Designing a minibinder against a YdhG-like domain-containing protein

The target is a YdhG-like domain-containing protein: MGSRKSPSAGSVADYIAGLSPRLRGDVEALRCAILASADDIGEEIKWNAPSFYTGEHFATMRLNGKVPLQLILHLGAKKSSIAHDSIEDPQRLLQWLGPDRACISFRSPGAVAKQVAPVQHIVRQWVHHVPARAAG

The starting binder is: SFEERVKALREAVKNGDTELISRLMQEYSKDEEFYYRLREKLMEEDDNELHDIFLGVEDKYLENQ

Backbone model:
Amino acid sequence: MGSRKSPSAGSVADYIAGLSPRLRGDVEALRCAILASADDIGEEIKWNAPSFYTGEHFATMRLNGKVPLQLILHLGAKKSSIAHDSIEDPQRLLQWLGPDRACISFRSPGAVAKQVAPVQHIVRQWVHHVPARAAG
Amino acid sequence: SFEERVKALREAVKNGDTELISRLMQEYSKDEEFYYRLREKLMEEDDNELHDIFLGVEDKYLENQ
Repeated sequence: MGSRKSPSAGSVADYIAGLSPRLRGDVEALRCAILASADDIGEEIKWNAPSFYTGEHFATMRLNGKVPLQLILHLGAKKSSIAHDSIEDPQRLLQWLGPDRACISFRSPGAVAKQVAPVQHIVRQWVHHVPARAAG
Repeated sequence: SFEERVKALREAVKNGDTELISRLMQEYSKDEEFYYRLREKLMEEDDNELHDIFLGVEDKYLENQ
């Protein structure tokens, strides 16, 4: 469906290959879920983690927080806002961090696989709010 | 003083001064303008040290909300 950018040195695939076995499965499952959520989602390593973009970057994984794996959803570089009720989240996966930033936490092994559909539902909606890249 | 605050955090990290790092992150995280400007700088730059600093400041900022 969407075209993928060529990996740079330190590609997402290389990053995942370097993870502990405990994390590798969940991170790969999350990567695949995100990439399948909408057309033309790209990936790269940015901010020391797998990061995803359609124009501006809108999602970045965090593995060094309070839980083993989080997905940070955001709206690019500039301060922005999104009406929280504009994102359907019936399972209440989102923890809003501010008007333009939220996270989904995966607290145990296998948690990603159990939540693929609701994660994809959130990502599909989130990408509608992402700014287009300049000169793009 | 934004640049001076960033410089102070970088120097504290470089020196391994964990008490100073914690104190500065707690103090600077109370300033919403500092938080958003730091976030914007990080998003415009691919700087791993700044990213680690930002995550620490963000954790404290969220505790203040």

Every structure and binding outcome here is a computed prediction, and none has been measured in an experiment.

1. Problem: The starting binder is our template, the best design so far. On its helix 3, Glu40 grazes target Ala77 and Lys78, and Glu44 grazes Ala77. Is E40Q with E44M harmful or helpful to the complex? Solution: Neither; the prediction is roughly neutral, so the template stays. The candidate has no reliable pose, but these glutamates seem to contribute little.

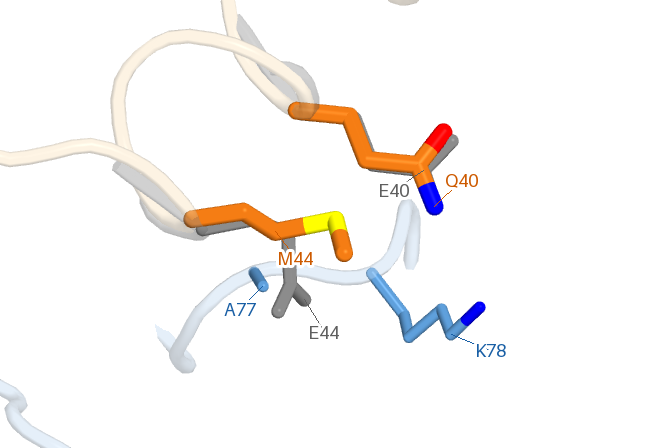
E40Q and E44M overlaid on the template's pose near target Ala77 and Lys78, with old side chains gray, new ones orange and target residues blue. In every panel, a dashed line is a polar contact in that particular model; the text goes by what most predictions agree on, which may be fewer bonds.

2. Problem: On binder helix 3, Tyr35 brushes target Arg101, and Arg39 forms a salt bridge with target Asp100. Does Y35A with R39W improve binding? Solution: No, predicted binding worsens. The new contacts are uncertain; tryptophan may be too bulky here, and it cannot balance the charge of Asp100.

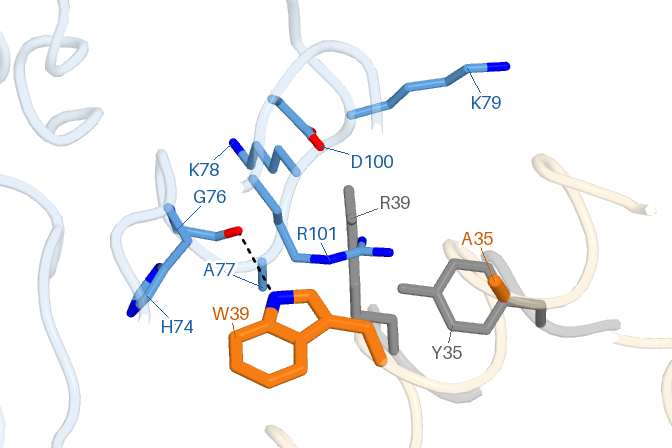
R39W and Y35A with target Lys79, Asp100 and Arg101.

3. Problem: Binder Glu45 on helix 3 skims target Trp47, while Glu58 on helix 4 makes a salt bridge to target Arg101. What are E45K and E58Q likely to do to binding? Solution: Likely nothing. No dependable pose emerges, though the result suggests that position 58 tolerates an uncharged amide.

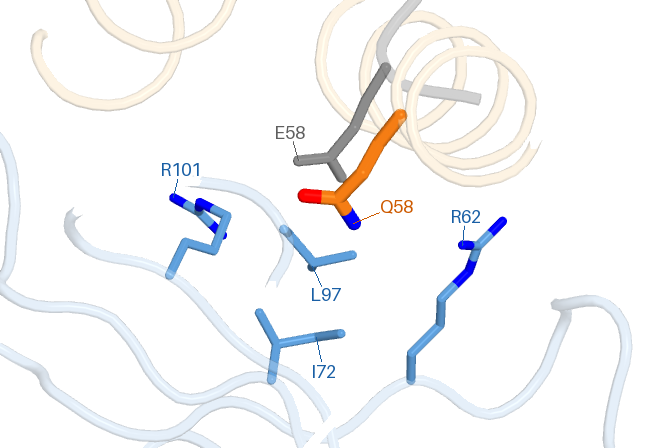
E58Q with target Arg62, Ile72, Leu97 and Arg101.

4. Problem: Binder Glu58 and Asp59 pair with target Arg101 and Arg62, respectively. Is E58K with D59A harmful or helpful? Solution: Harmful, by prediction. The candidate cannot be placed reliably, but removing these acids and bringing a positive charge toward the arginines is a plausible cause.

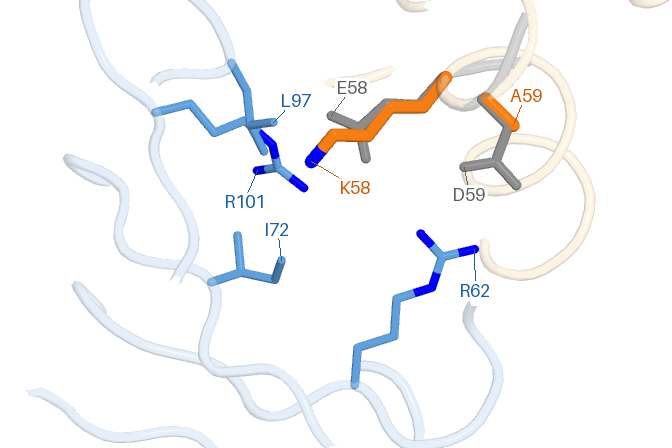
E58K and D59A overlaid on the template's pose near target Arg62 and Arg101.

5. Problem: Binder Met43 on helix 3 nestles against target Trp47, His74, Gly76 and Ala77, and Phe54 on helix 4 rests on target Arg101. Does M43E with F54Y improve binding? Solution: No, it's predicted to be roughly neutral. Glu43 keeps the Ala77 contact and pairs with target Arg133, but approaches the like-charged target Glu56. Binder Tyr54 hydrogen-bonds to Arg101, and binder Arg39 to the backbone of target Ala77 and Lys78. Polar gains may offset lost packing.

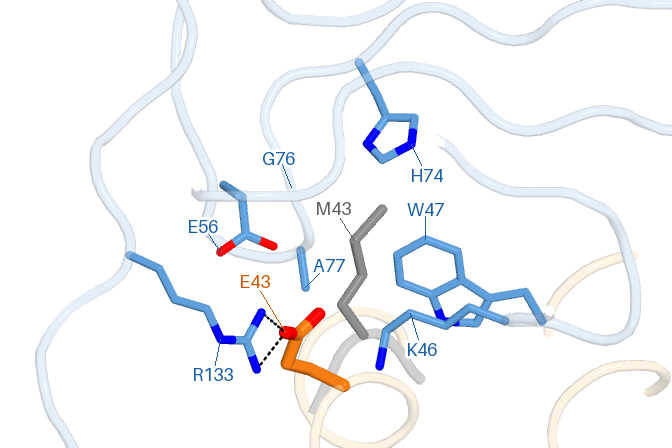
M43E with target Trp47, Glu56, Ala77 and Arg133.

6. Problem: Binder Arg39 pairs with target Asp100, and its neighbour Glu40 lightly touches target Ala77 and Lys78. What are R39D and E40Y likely to do to binding? Solution: Likely diminish it. The pose is unresolved. Aspartate could repel Asp100, although the added tyrosine may share the blame.

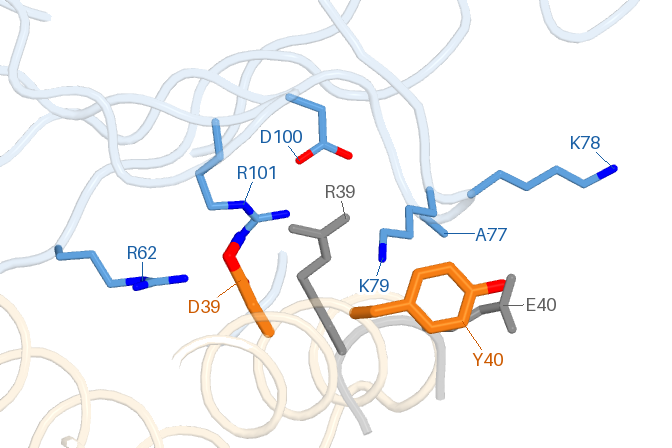
R39D and E40Y with target Ala77, Lys78 and Asp100.

7. Problem: On binder helix 4, Glu58 pairs with target Arg101, and Leu62 leans on target Leu97. Is E58R with L62I harmful or helpful? Solution: Harmful in the prediction, with no trustworthy pose. As in candidate 4, a positive charge at 58 accompanies a loss, which suggests repulsion from Arg101.

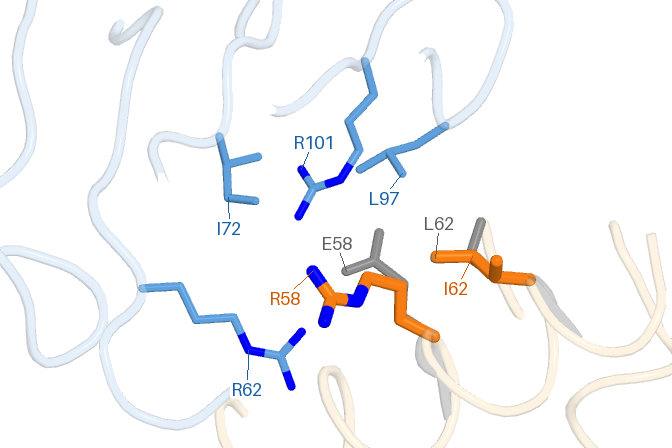
E58R and L62I overlaid on the template's pose near target Leu97 and Arg101.

8. Problem: Binder Asp59 forms a salt bridge with target Arg62, and binder Leu62 meets target Leu97. Does D59N with L62A improve binding? Solution: No, the computed effect is roughly neutral. Asn59 only grazes Arg62, while Ala62 still reaches Leu97. Binder Met43 loses target His74, but binder Arg39 gains hydrogen bonds to the backbone of target Ala77 and Lys78, perhaps compensating.

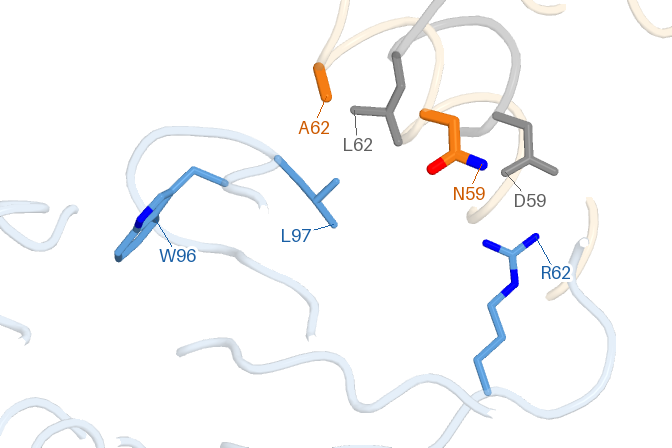
L62A and D59N with target Arg62, Trp96 and Leu97.

9. Problem: Binder Met43 on helix 3 and His51 on helix 4 both lie against target Trp47. What are M43H and H51F likely to do to binding? Solution: Likely nothing. Either new ring might sit acceptably beside tryptophan, but there is no reliable pose to show it.

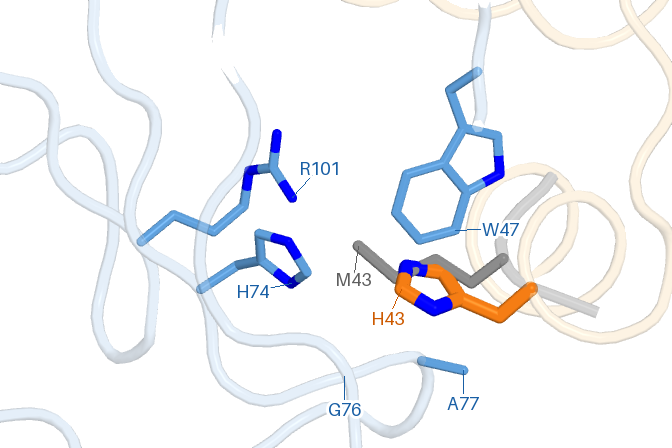
M43H with target Trp47, His74, Gly76 and Ala77.

10. Problem: On binder helix 4, Leu55 presses against target Arg62, and Asp59 pairs with its charge. Is L55Y with D59E harmful or helpful? Solution: Neither; predicted binding is about the same. The contacts are uncertain, though keeping both a packing side chain and an acid may preserve what Arg62 needs.

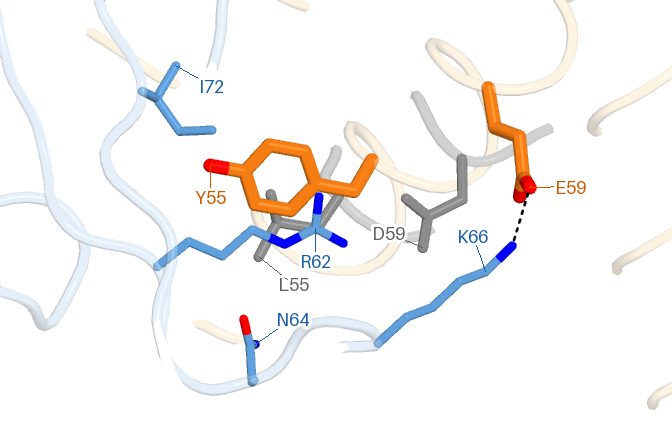
L55Y and D59E with target Arg62, Asn64, Lys66 and Ile72.

11. Problem: Binder Glu40 makes only glancing contact with target Ala77 and Lys78, while binder Phe54 rests on target Arg101. Does E40K with F54L improve binding? Solution: Yes, predicted binding improves, and this candidate becomes the template. Lys40 lies along Ala77 and Lys78, hydrogen-bonds to the backbone of target Gly76 and Lys78, and forms a salt bridge with target Asp100. Leu54 has no lasting contact. Binder Tyr36 gains contacts with target Ser80 and Pro99, and the backbone of binder Met43 hydrogen-bonds to target Trp47. A lysine amine suits backbone carbonyls and a nearby acid, which may explain the gain, though F54L could contribute too.

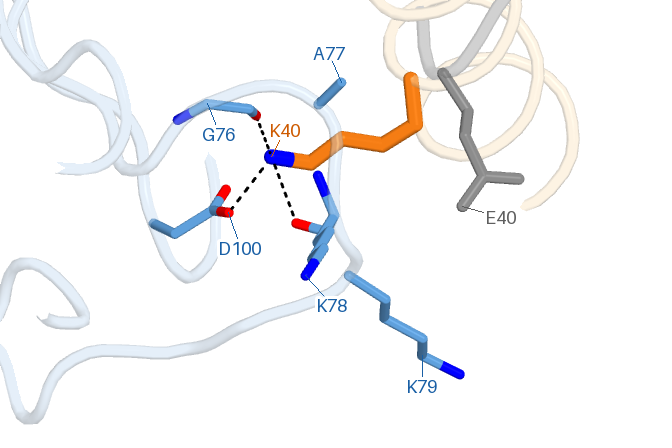
E40K with target Gly76, Ala77, Lys78, Lys79 and Asp100.

12. Problem: Binder Met43 fits against target Trp47, His74, Gly76 and Ala77, and binder Leu62 now contacts target Gln95, Leu97 and Cys103. What are M43Q and L62F likely to do to binding? Solution: Likely diminish it. No clear pose emerges. Polar residues at 43 are tolerated in candidates 5 and 9, so crowding by Phe62 is one possibility; this template may also depend more on methionine.

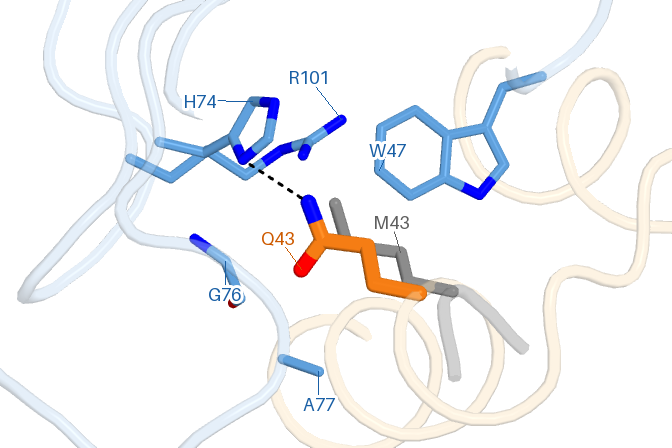
M43Q with target Trp47, His74, Gly76 and Ala77.

13. Problem: Binder Leu55 meets target Arg62 through packing and a backbone hydrogen bond, and binder Glu58 pairs with target Arg101. Is L55D with E58W harmful or helpful? Solution: Very harmful, by prediction. The candidate's placement is uncertain. Aspartate offers little packing surface, and tryptophan replaces a matching charge with bulk, so contacts with both arginines probably suffer.

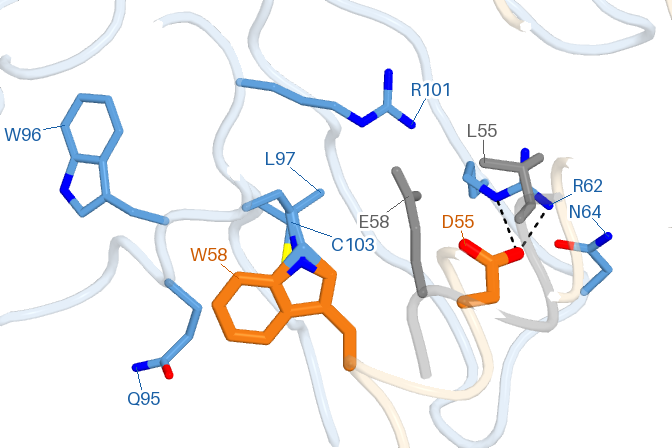
L55D and E58W with target Arg62, Leu97 and Arg101.

14. Problem: Binder Met43 sits between target Trp47 and the loop carrying His74, while Asp46, in the binder loop after helix 3, brushes target Lys46 and Trp47. Does M43W with D46G improve binding? Solution: No, predicted binding is far worse, and the pose is unresolved. Tryptophan may overfill the site, while glycine removes an acid near Lys46 and could loosen the binder's loop.

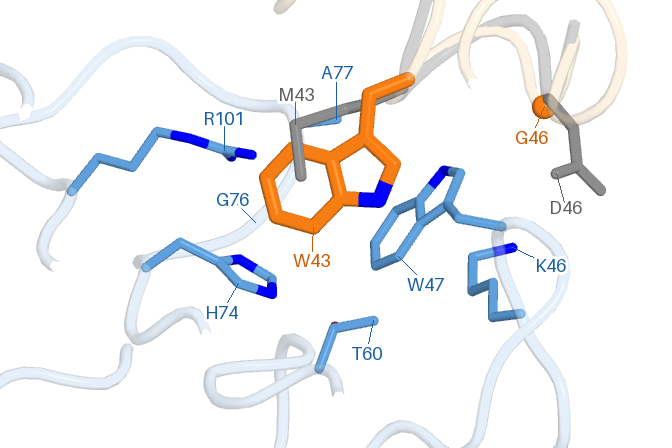
M43W and D46G overlaid on the template's pose near target Lys46, Trp47 and His74.

15. Problem: On binder helix 4, Asp52 hydrogen-bonds to target Asn48, and Leu55 lies against target Arg62. What are D52K and L55K likely to do to binding? Solution: Likely diminish it greatly. Without a dependable pose, we can only infer that Arg62 repels the added positive charge and that the Asn48 bond may be lost.

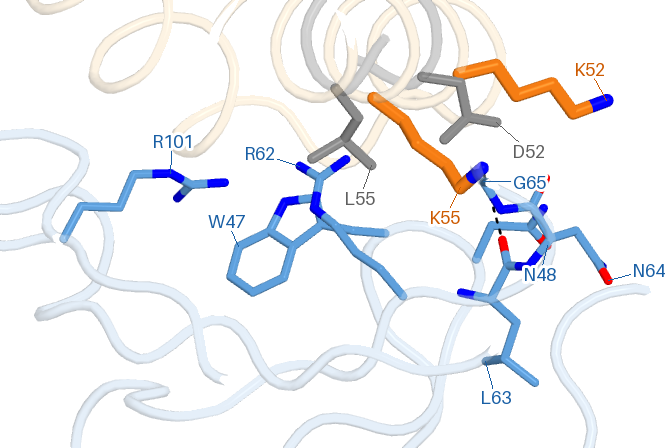
L55K and D52K with target Trp47, Asn48 and Arg62.

16. Problem: Binder Lys40 engages target Asp100 and the backbone of target Gly76 and Lys78, while the binder's terminal Gln65 skims target Trp96. Is K40M with Q65M harmful or helpful? Solution: Harmful, as computed. The new contacts are unclear. Methionine has a similar reach to lysine but lacks its charged amine, a likely cause, although Q65M cannot be excluded.

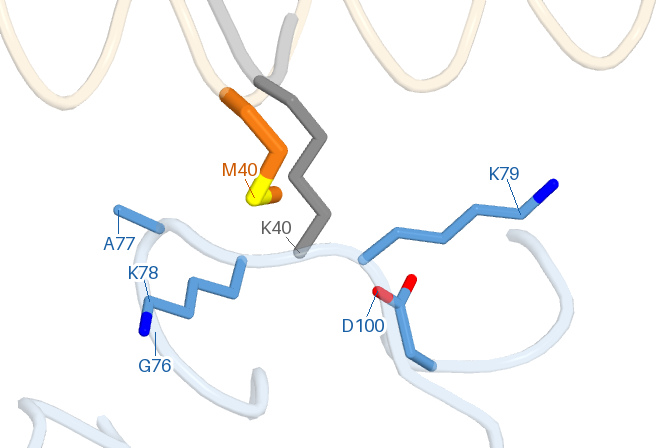
K40M with target Gly76, Lys78 and Asp100.

17. Problem: Binder Leu55 contacts target Arg62, whereas Lys60, on the same helix, has no persistent target partner. Does L55Y with K60Y improve binding? Solution: Yes, the prediction improves, and both substitutions enter the template. Tyr55 lies against Arg62, and Tyr60 makes no regular contact. An aromatic ring may suit arginine's flat, charged end. Yet L55Y is neutral alongside D59E in candidate 10, so the contacts alone do not settle the cause.

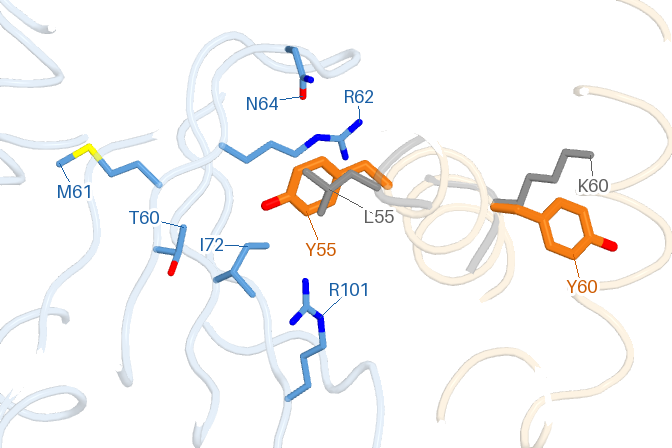
L55Y and K60Y with target Arg62, Asn64 and Ile72.

18. Problem: On binder helix 4, Asp59 pairs with target Arg62, and Tyr61 just reaches target Leu97. What are D59T and Y61F likely to do to binding? Solution: Likely diminish it greatly. No reliable pose is available. Threonine gives up the salt bridge and suits helices poorly, while phenylalanine drops a hydroxyl. Candidate 8 tolerates losing the same bridge, so charge alone may not explain the fall.

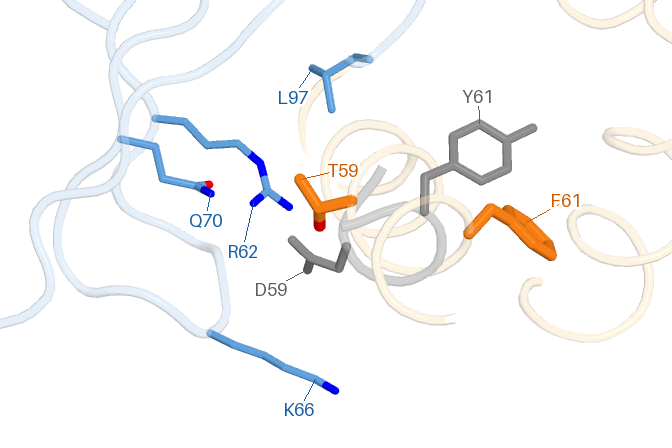
D59T and Y61F with target Arg62, Lys66, Gln70 and Leu97.

19. Problem: On binder helix 3, Arg39 now lies against the like-charged target Arg101, and Leu42 has no stable target contact. Is R39L with L42I harmful or helpful? Solution: Very helpful, by prediction, and this candidate becomes the template. Leu39 rests on Arg101, while Ile42 still lacks a steady partner. Binder Arg37 and Lys40 gain packing against target Lys79, though Lys40 nears Arg101 and loses its hydrogen bond to target Lys78, and binder Met43 loses target Gly76. With Lys40 already pairing with target Asp100, leucine plausibly keeps the packing at 39 without the repulsion. The share due to L42I is unknown.

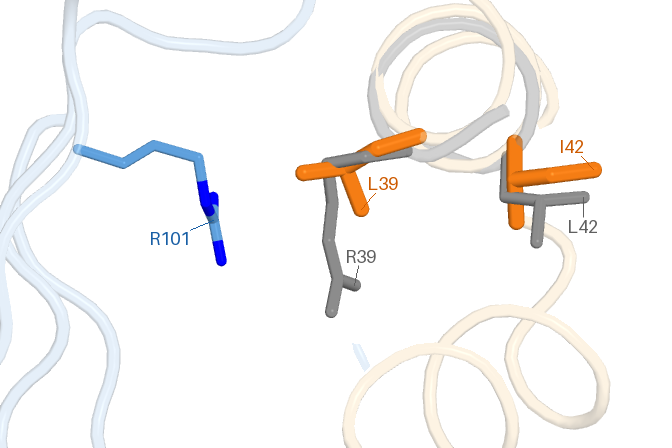
R39L and L42I with target Arg101.

The best design overall is candidate 19, carrying R39L, E40K, L42I, F54L, L55Y and K60Y: SFEERVKALREAVKNGDTELISRLMQEYSKDEEFYYRLLKKIMEEDDNELHDILYGVEDYYLENQ

It is predicted to bind far better than the starting binder, with a confidently modelled interface.

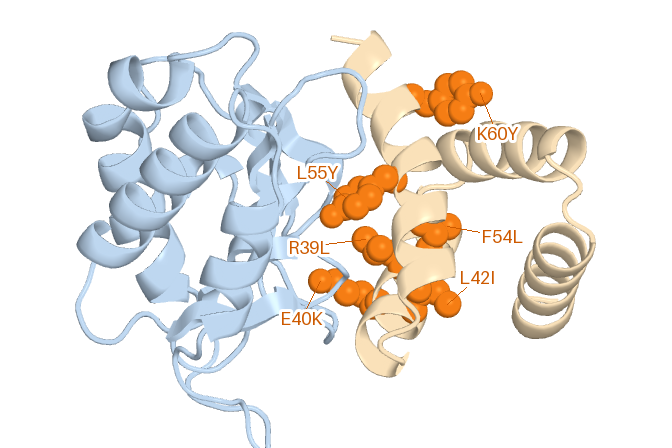
The whole final complex, with the target pale blue, the binder pale orange and the side chains that differ from the start as orange spheres.

What does this target want from a binder? On helix 3, the predictions favor a lysine at 40 that reaches target Asp100 and the Gly76 backbone, alongside a nonpolar leucine at 39 against target Arg101. Binder Tyr36 adds hydrogen bonds to target Ser80 and Asp100, and a flexible methionine at 43 fits against target Trp47, His74 and Ala77. In the following loop, binder Asp46 pairs with target Lys46.

On helix 4, binder Asn48, His51 and Asp52 engage target Trp47 and Asn48. Further along, the predictions favor tyrosine at 55 against target Arg62 and Ile72, acids at 58 and 59 for target Arg101 and Arg62, and binder Tyr61 and Leu62 over target Leu97.

Because the substitutions come in pairs, advice about any single position remains an inference. With that caution, the predictions favor avoiding positive charges at 52 and 58, a charge of either sign at 55, an acid at 39, threonine at 59, and oversized rings at 39, 43, 58 and 62.